Q: The target is Exodeoxyribonuclease VIII from Pseudomonadota: MKNKAVRQYHLADHRNRVEAAINSLPNPGDPEAAESFAKAEGVLNTAKRYLGDELYDQFRITLDDMKPEYVG

The starting nanobody, numbered sequentially along its chain, is: EVQLVESGGGLVQPGGSLTLSCAASGFRFRLYTMAWYRQAPGKKRELVAGINRGGSTDYMDSVKGRFTISRDNAKNSVYLQMNSLRAEDTAVYYCAAALSSGPPSLAEYGYWGQGTLVTVSS

Backbone model:
């Protein structure tokens, strides 16, 4: 029970961190756009072991769809 | 701050209609799959309807043909039109958001509203 509760806490914490990073990205044309996008990718990479494959893949797909606008 | 605020719940007779609304703020609404879940007393929370970022919809079997989910990205809002209501539709209805392109699992829903009560009774 406690191990399940700890895993659920870490999943929720890392899901929140990834979503916050994505939701706080600047506009693609801003001076910080590429660097901020790289940081969001880093947040996702760090979160991978806590999210599991399915949730990680969905975030990866979202970032991949956004990437051409941010990293040109 | 992320907010999902449901409205439109109330008391309605069997066969009646209600429209639920969910106003969203604090996140990139356009990227999210939005859903309505419901929970009746003593029961598990269950998915009622979902709508992905591209507008594709999914419904639980018991509400197909009676309920319609829709979204308005300009208003950051999602709606549930409920027709031909039945007593078994009585529940607290929750708006939820998941950053996903496909049908999300329950764990993928990161944002939840506080719920709006729908009571279907004679």
């Amino acid at each position: 029970m406690k191990n399940k509760a700890v895993r659920q806490y870490h999943l929720a914490d890392h899901r929140n961190r990834v979503e916050a990073a994505i939701n706080s990205l600047p506009n693609p044309g801003d001076p910080e756009a590429a660097e901020s996008f790289a940081k969001a990718e880093g947040v996702l990479n760090t979160a991978k072991r806590y999210l599991g494959d399915e949730l990680y893949d969905q975030f990866r797909i979202t970032l991949d769809d956004m990437k051409p606008e941010y990293v040109g | 701050e992320v907010q999902l605020v449901e409205s439109g719940g109330g008391l309605v007779q069997p066969g009646g209609s209600l429209t639920l609304s969910c106003a969203a703020s604090g996140f990139r609404f356009r990227l999210y799959t939005m859903a309505w879940y419901r929970q009746a007393p003593g029961k598990k929370r269950e998915l009622v309807a979902g709508i992905n970022r591209g507008g594709s919809t999914d419904y639980m079997d018991s509400v197909k043909g009676r309920f319609t989910i829709s979204r308005d990205n300009a208003k950051n809002s999602v709606y549930l039109q409920m027709n031909s209501l039945r007593a078994e539709d009585t529940a607290v209805y929750y708006c939820a958001a998941a950053l996903s392109s496909g049908p999300p699992s329950l764990a993928e829903y990161g944002y939840w509203g506080q719920g709006t009560l729908v009571t279907v009774s004679s």

A: Every structure and outcome here comes from computational prediction, with nothing measured in a lab.

Q: Binder Tyr109, in CDR3, only grazes target Arg15. Can you tell me whether Tyr109→Ser improves affinity?

A: No, predicted affinity drops, and the starting design remains the parent sequence. The variant has no reliable pose, and so faint an original contact does not explain the loss.

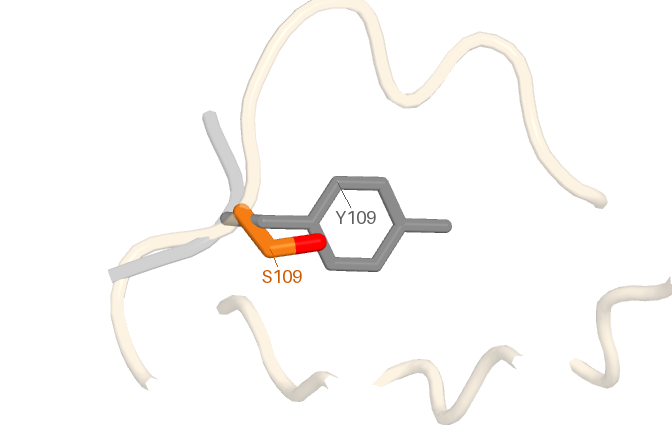
Tyr109→Ser on the parent's pose, with the old side chain gray and the new one orange; target residues, blue in close-ups, are too distant to appear. Dashes in these pictures mark polar contacts in a single prediction; the text goes by what most predictions agree on, which may be fewer bonds.

Q: In CDR3, Ser101 hydrogen-bonds to target Gln58 through both backbone and side chain, while Gly110 brushes target Arg15, Asn16 and Glu19. Would swapping to Ser101→Ala with Gly110→Glu improve our hit?

A: No, a large setback is predicted, and neither change is kept. No dependable pose emerges. Losing the serine hydroxyl may contribute, but the two effects cannot be separated.

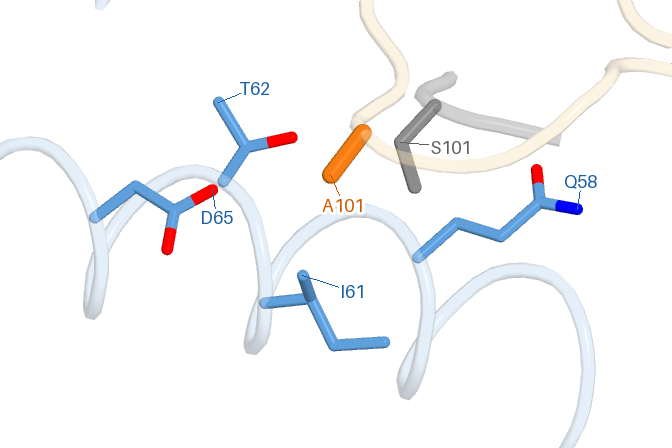
Ser101→Ala with target Gln58, Ile61, Thr62 and Asp65.

Q: CDR3's Ser100 rests against and hydrogen-bonds to target Gln58. Tyr111 lies against target Glu19, hydrogen-bonding to it and Asn23. Predict the consequence of Ser100→Pro with Tyr111→Phe for target engagement.

A: Probably weaker engagement, so the parent sequence stays. The binder cannot be placed with confidence. Both changes remove hydrogen-bonding hydroxyls, and proline also restricts the backbone, any of which could matter.

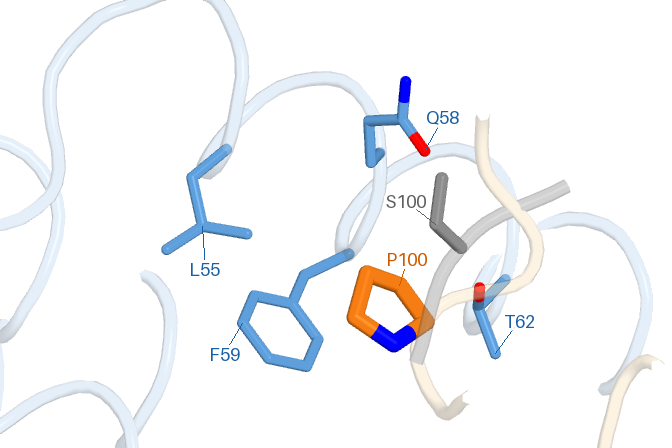
Ser100→Pro with target Leu55, Gln58, Phe59 and Thr62.

Q: Gly54, in CDR2, makes no consistent target contact. How would you characterise the impact of Gly54→Arg on the bound state?

A: The modelled bound state is stabilised, and this design becomes the parent sequence. Arg54 forms salt bridges with target Asp65 and Glu69 and hydrogen-bonds to the Asp65 backbone. The pose shifts, and binder Arg53 gains a bridge to target Glu69 while losing its bond to Thr62. A second positive charge probably suits this acidic stretch of helix.

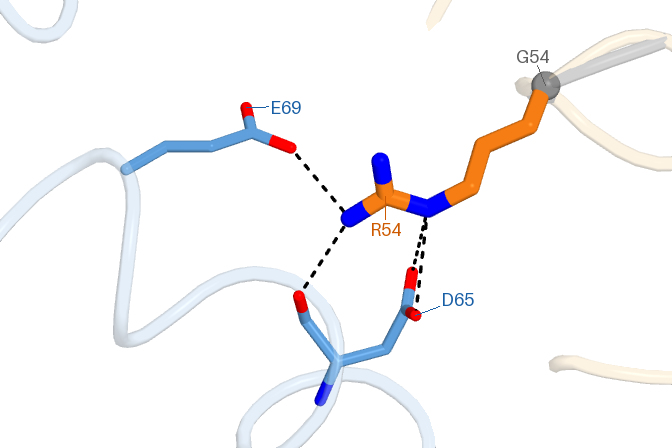
Gly54→Arg with target Asp65 and Glu69, the earlier binder laid onto the new pose.

Q: Tyr32, in CDR1, hydrogen-bonds to target Glu19 and Asn23, and binder Tyr111 bonds to and leans on that same glutamate. Does Tyr32→Thr with Tyr111→Asn improve affinity?

A: No, predicted affinity drops sharply, and both tyrosines stay. There is no trustworthy pose. The replacements are polar, but probably too short to make the same bonds.

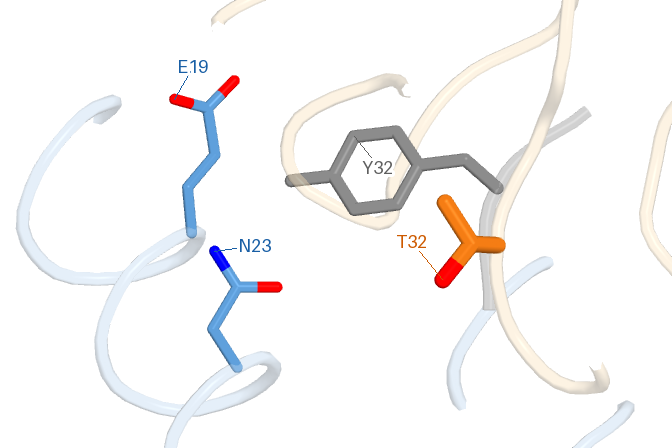
Tyr32→Thr with target Glu19 and Asn23.

Q: CDR2's Arg53 bridges to target Asp65 and Glu69, bonds to the Asp65 backbone and lies against Met66. CDR3's Leu106 has no lasting contact. Would Arg53→Leu with Leu106→Asp improve on the parent sequence?

A: No, it is a large predicted setback and is discarded. No convincing pose is found. Leucine cannot form arginine's salt bridges, a plausible cause, though the new aspartate may also cost something.

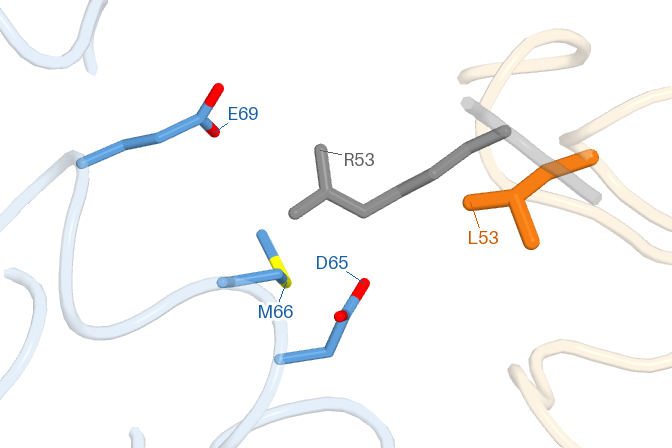
Arg53→Leu with target Asp65, Met66 and Glu69.

Q: Arg28, in CDR1, sits against target Asn23 and bonds to it through its own backbone, also hydrogen-bonding to target Asn27 and the Leu25 backbone. Binder Ser101 now just skims target Ile61, Thr62 and Asp65. What do Arg28→Trp and Ser101→Gln mean for engagement?

A: Much weaker engagement is expected, so neither is kept. The pose is unresolved. A bulky ring may fit poorly beside this target loop, but the glutamine could share the blame.

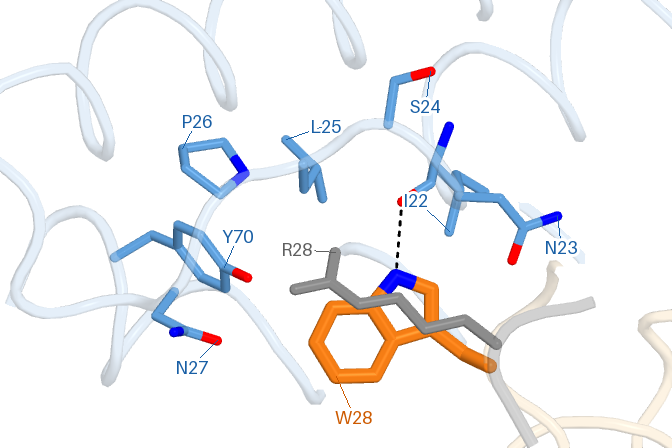
Arg28→Trp with target Ile22 through Asn27 and Tyr70.

Q: In CDR3, Gly102 has no regular target partner, and Glu108 lies near the like-charged target Glu54. How do Gly102→Arg and Glu108→Gly affect the bound state?

A: It is predicted to be stabilised, and both changes join the parent sequence. Neither new residue holds a steady contact, but binder Tyr109 now hydrogen-bonds to target Glu19 and rests against it and Phe59. Relief of charge repulsion is a reasonable explanation, although neither change is tested alone.

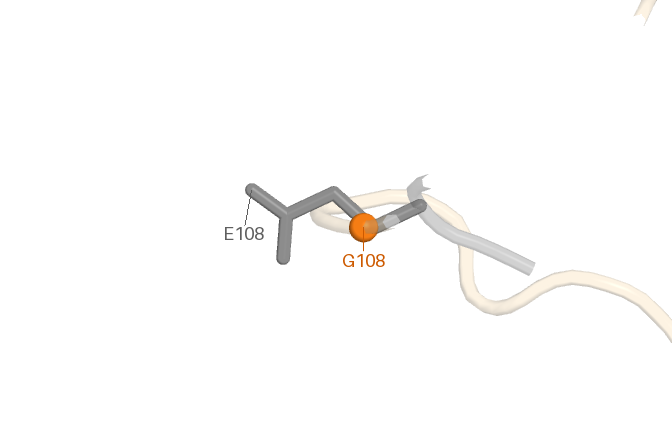
Glu108→Gly, with no target residue near enough to draw.

Q: CDR3's Leu99 nestles against target Glu19, Ile22, Phe59 and Thr62, while binder Tyr111 still touches and bonds to target Glu19. Can you tell me whether Leu99→Phe with Tyr111→Trp improves affinity?

A: No, computed affinity falls steeply, and the parent sequence stands. Phe99 reaches target Leu63 and Met66 but leaves Glu19. Trp111 touches target Glu19 without bonding, and binder Tyr32 and Tyr109 lose their bonds to it too. The larger rings may disrupt this polar network.

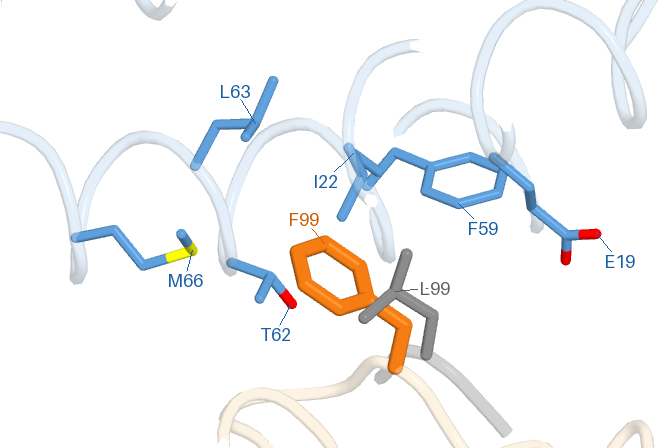
Leu99→Phe with target Glu19, Ile22, Phe59, Thr62, Leu63 and Met66.

Q: Binder Arg28 still engages target Asn23, Leu25 and Asn27, while binder Gly110 now has no steady contact. Would swapping to Arg28→Lys with Gly110→Glu improve our hit?

A: Yes, a large improvement is predicted, making this the parent sequence. Lys28 bonds to the backbones of target Asn23 and Leu25, giving up Asn27. Glu110 lies against target Arg15 and Glu19, and its salt bridge to the former may outweigh repulsion from the latter. Neither change earns sole credit. Gly110→Glu fares badly alongside Ser101→Ala in the starting sequence, so context seems to matter.

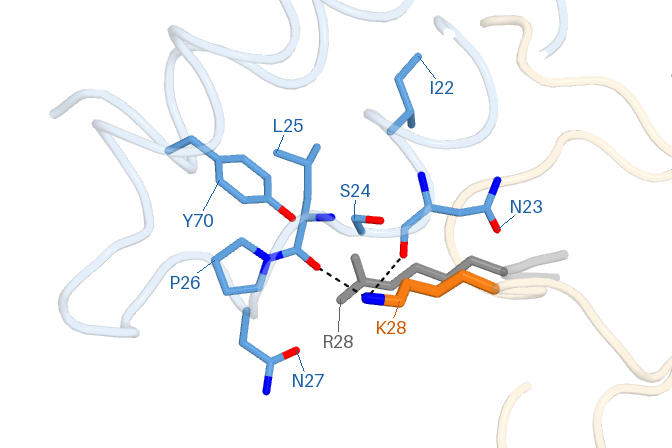
Arg28→Lys with target Ile22 through Asn27 and Tyr70.

Q: With binder Glu110 bridging to target Arg15 and lying against it and Glu19, predict the consequence of Glu110→Asp.

A: Probably much weaker engagement, so glutamate stays. Asp110 keeps the salt bridge and the nearby like charge but loses the packing, and CDR3 contacts with target Thr62 rearrange. Charge alone appears insufficient: glutamate's extra methylene may let the loop sit more comfortably.

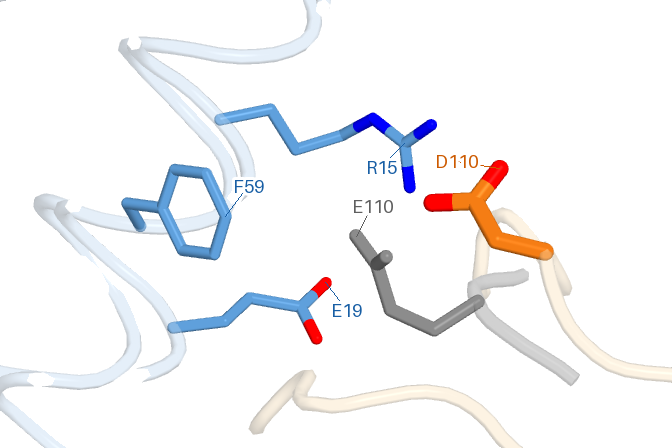
Glu110→Asp with target Arg15, Glu19 and Phe59.

Q: CDR3's Ala98 scarcely reaches target Gln58. Leu99 fits against target Glu19, Ile22 and Phe59, its backbone bonding to Gln58 and Thr62. How would you characterise the bound state after Ala98→Asp with Leu99→Trp?

A: Strongly destabilised in the prediction, so both are dropped. No credible pose remains. Tryptophan may be too bulky here, as phenylalanine may be, though both come with a second change.

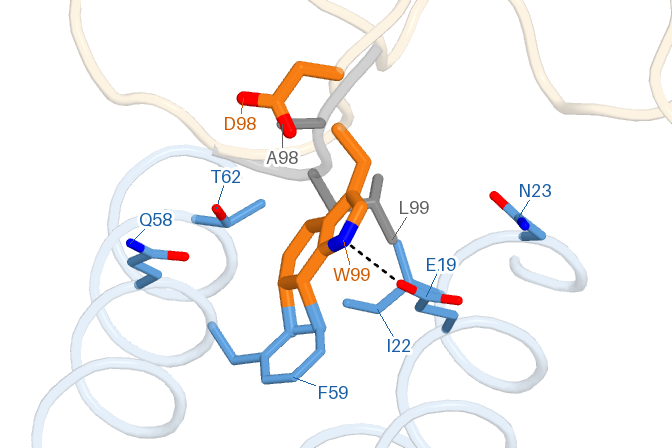
Leu99→Trp and Ala98→Asp with target Glu19, Ile22, Asn23, Gln58, Phe59 and Thr62.

Q: The backbone of CDR3's Ala107 hydrogen-bonds to target Arg15. Does Ala107→Val improve affinity?

A: No, predicted affinity drops, and alanine stays. Val107 loses that bond and merely brushes target Gln58, while binder Leu99 and Ser100 lose backbone bonds to target Thr62. The branched side chain probably alters how the loop sits.

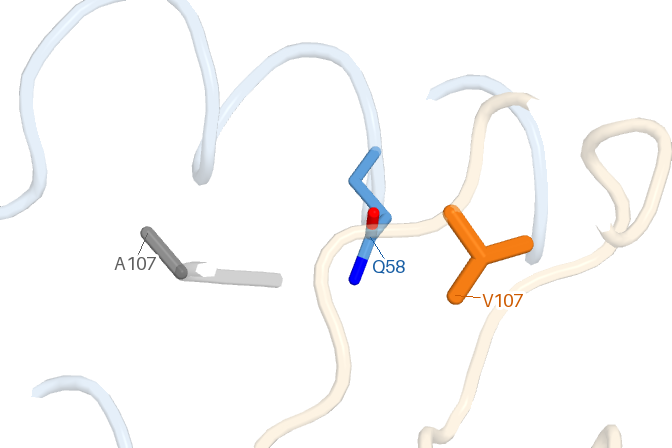
Ala107→Val with target Gln58, the earlier binder laid onto the new pose.

Q: Binder Lys28 bonds to target Asn23 and Leu25, and CDR3's Ser105 hydrogen-bonds to target Glu54. Would Lys28→Arg with Ser105→Phe improve on the parent sequence?

A: No, a setback is predicted, and neither is carried forward. Arg28 keeps lysine's contacts and adds a bond to target Asn27, whereas Phe105 has no stable partner. That points toward the lost serine bond without proving it responsible.

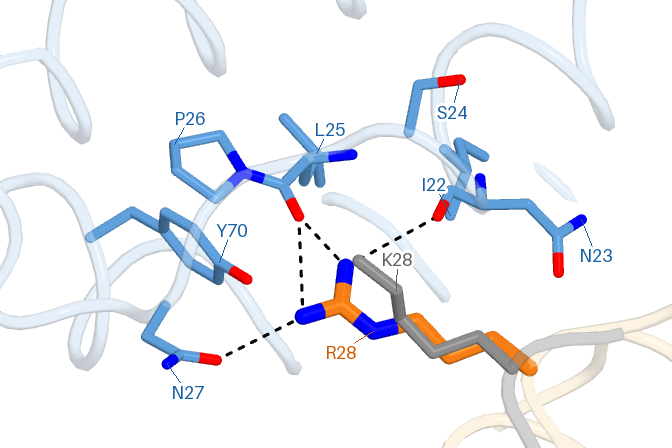
Lys28→Arg with target Ile22 through Asn27 and Tyr70.

Q: CDR1's Leu31 rests on target Met66, and binder Glu110 pairs with target Arg15 beside Glu19. Predict the consequence of Leu31→Met with Glu110→Lys.

A: Probably far weaker engagement, leaving the parent sequence in place. The binder adopts a different pose, with Met31 against target Pro28 and Glu69, and Lys110 bonding to the target's Asn23 backbone. Reversing the charge that faces target Arg15 plausibly drives the move, though methionine may contribute.

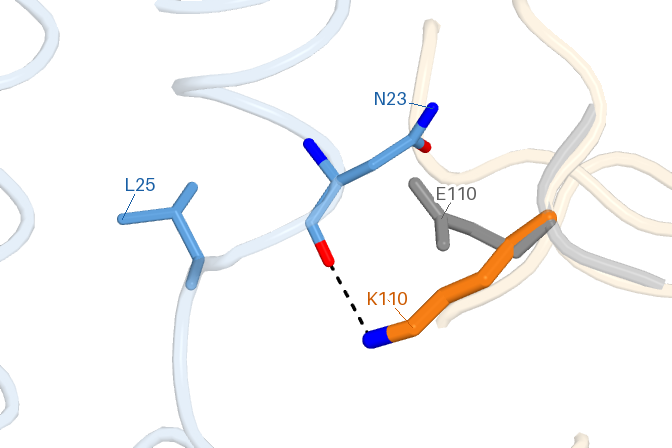
Glu110→Lys with target Asn23 and Leu25, the earlier binder laid onto the new pose.

Q: Given binder Ser105's hydrogen bond to target Glu54, what does Ser105→His alone do to the bound state?

A: The computed bound state is destabilised, so serine stays. His105 makes no sustained contact, and binder Pro104 and Ala107 lose their respective holds on target Gln58 and Arg15. Together with the phenylalanine design, this suggests that a small hydrogen-bonding side chain fits better than a ring.

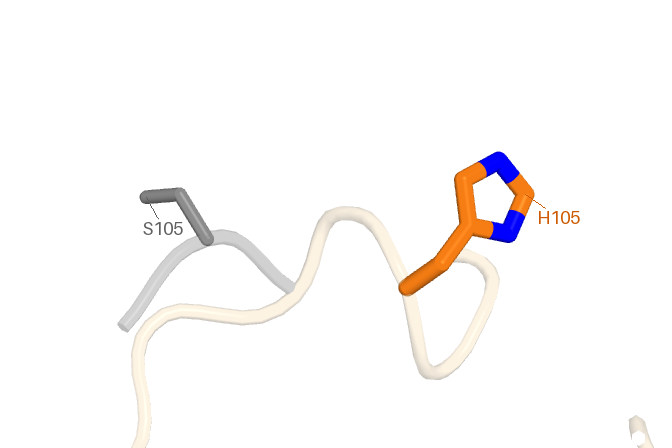
Ser105→His, the earlier binder laid onto the new pose, with no target residue near enough to draw.

Q: CDR1's Phe27 lightly touches target Asn23, as binder Tyr109 does target Arg15. Can you tell me whether Phe27→Tyr with Tyr109→Phe improves affinity?

A: No, affinity is expected to drop, and neither is kept. Tyr27 still only grazes target Asn23, and Phe109 has no steady contact. Elsewhere, binder Leu31 leaves target Met66 and binder Leu99 loses its backbone bonds. The changed residues' own contacts do not explain this.

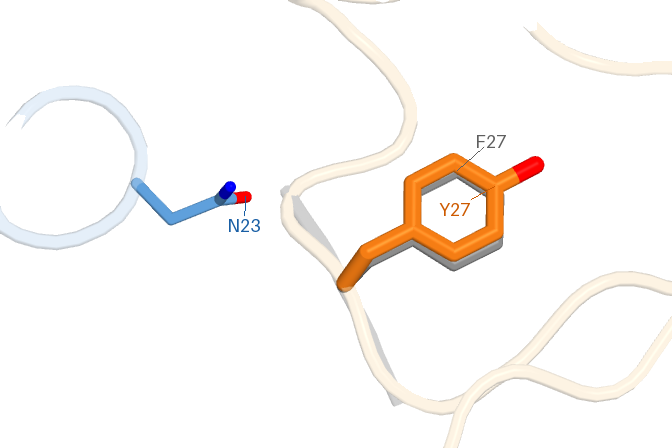
Phe27→Tyr with target Asn23.

Q: Binder Lys28 bonds to target Asn23 and Leu25, while binder Arg54 bridges to target Asp65 and Glu69. Would swapping to Lys28→Asn with Arg54→Asp improve our hit?

A: No, a large setback is predicted, and the parent sequence stays. Asn28 holds target Asn23 but no longer reaches Leu25, and Asp54 loses all of arginine's contacts. Negative charge probably suits that acidic patch poorly, although the shorter residue at 28 may add to the loss.

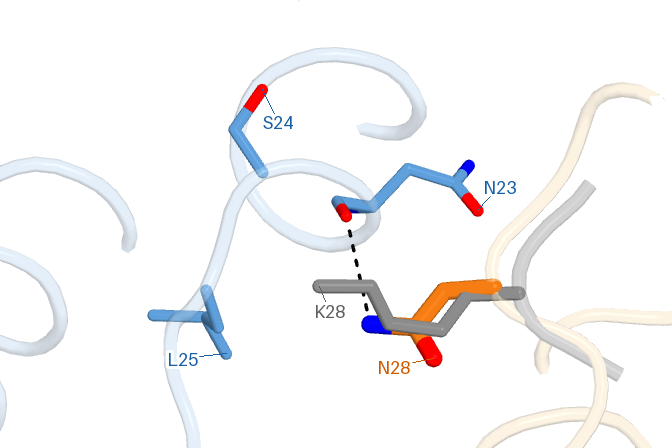
Lys28→Asn with target Asn23, Ser24 and Leu25.

Q: Which design comes out best overall?

A: The one carrying Arg28→Lys, Gly54→Arg, Gly102→Arg, Glu108→Gly and Gly110→Glu. It has a confidently modelled interface and is predicted to bind far better than the starting design.

Its sequence is: EVQLVESGGGLVQPGGSLTLSCAASGFKFRLYTMAWYRQAPGKKRELVAGINRRGSTDYMDSVKGRFTISRDNAKNSVYLQMNSLRAEDTAVYYCAAALSSRPPSLAGYEYWGQGTLVTVSS

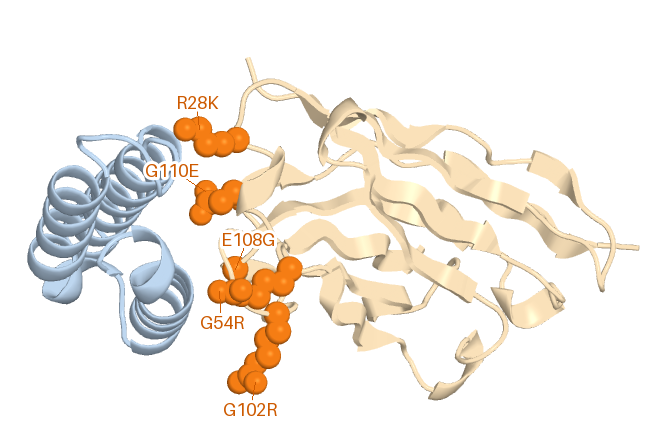
The whole final complex, with the target pale blue, the binder pale orange and side chains that differ from the start as orange spheres.

Q: What does this target want from a binder?

A: The predictions favor matching its charges patch by patch: arginines at binder positions 53 and 54 for target Asp65 and Glu69, and glutamate at binder 110 for target Arg15. Near target Glu54, they favor serine at 105 and, less certainly, no acid at 108.

The favored interface also sets binder Leu99 against target Ile22 and Phe59, and binder Leu31 against target Met66. Binder Tyr32 and Tyr111 offer hydroxyls to target Glu19, and binder Lys28 reaches the target backbone at Asn23 and Leu25. CDR3 backbone bonds to target Arg15, Gln58 and Thr62 complete the fit, apparently helped by small residues at 107 and 108.

Single changes argue against aspartate at binder 110, valine at 107, histidine at 105 and serine at 109. Paired changes suggest, more tentatively, avoiding large rings at 28 and 99, loss of the tyrosine hydroxyls, and removal or reversal of the charges at 53, 54 and 110.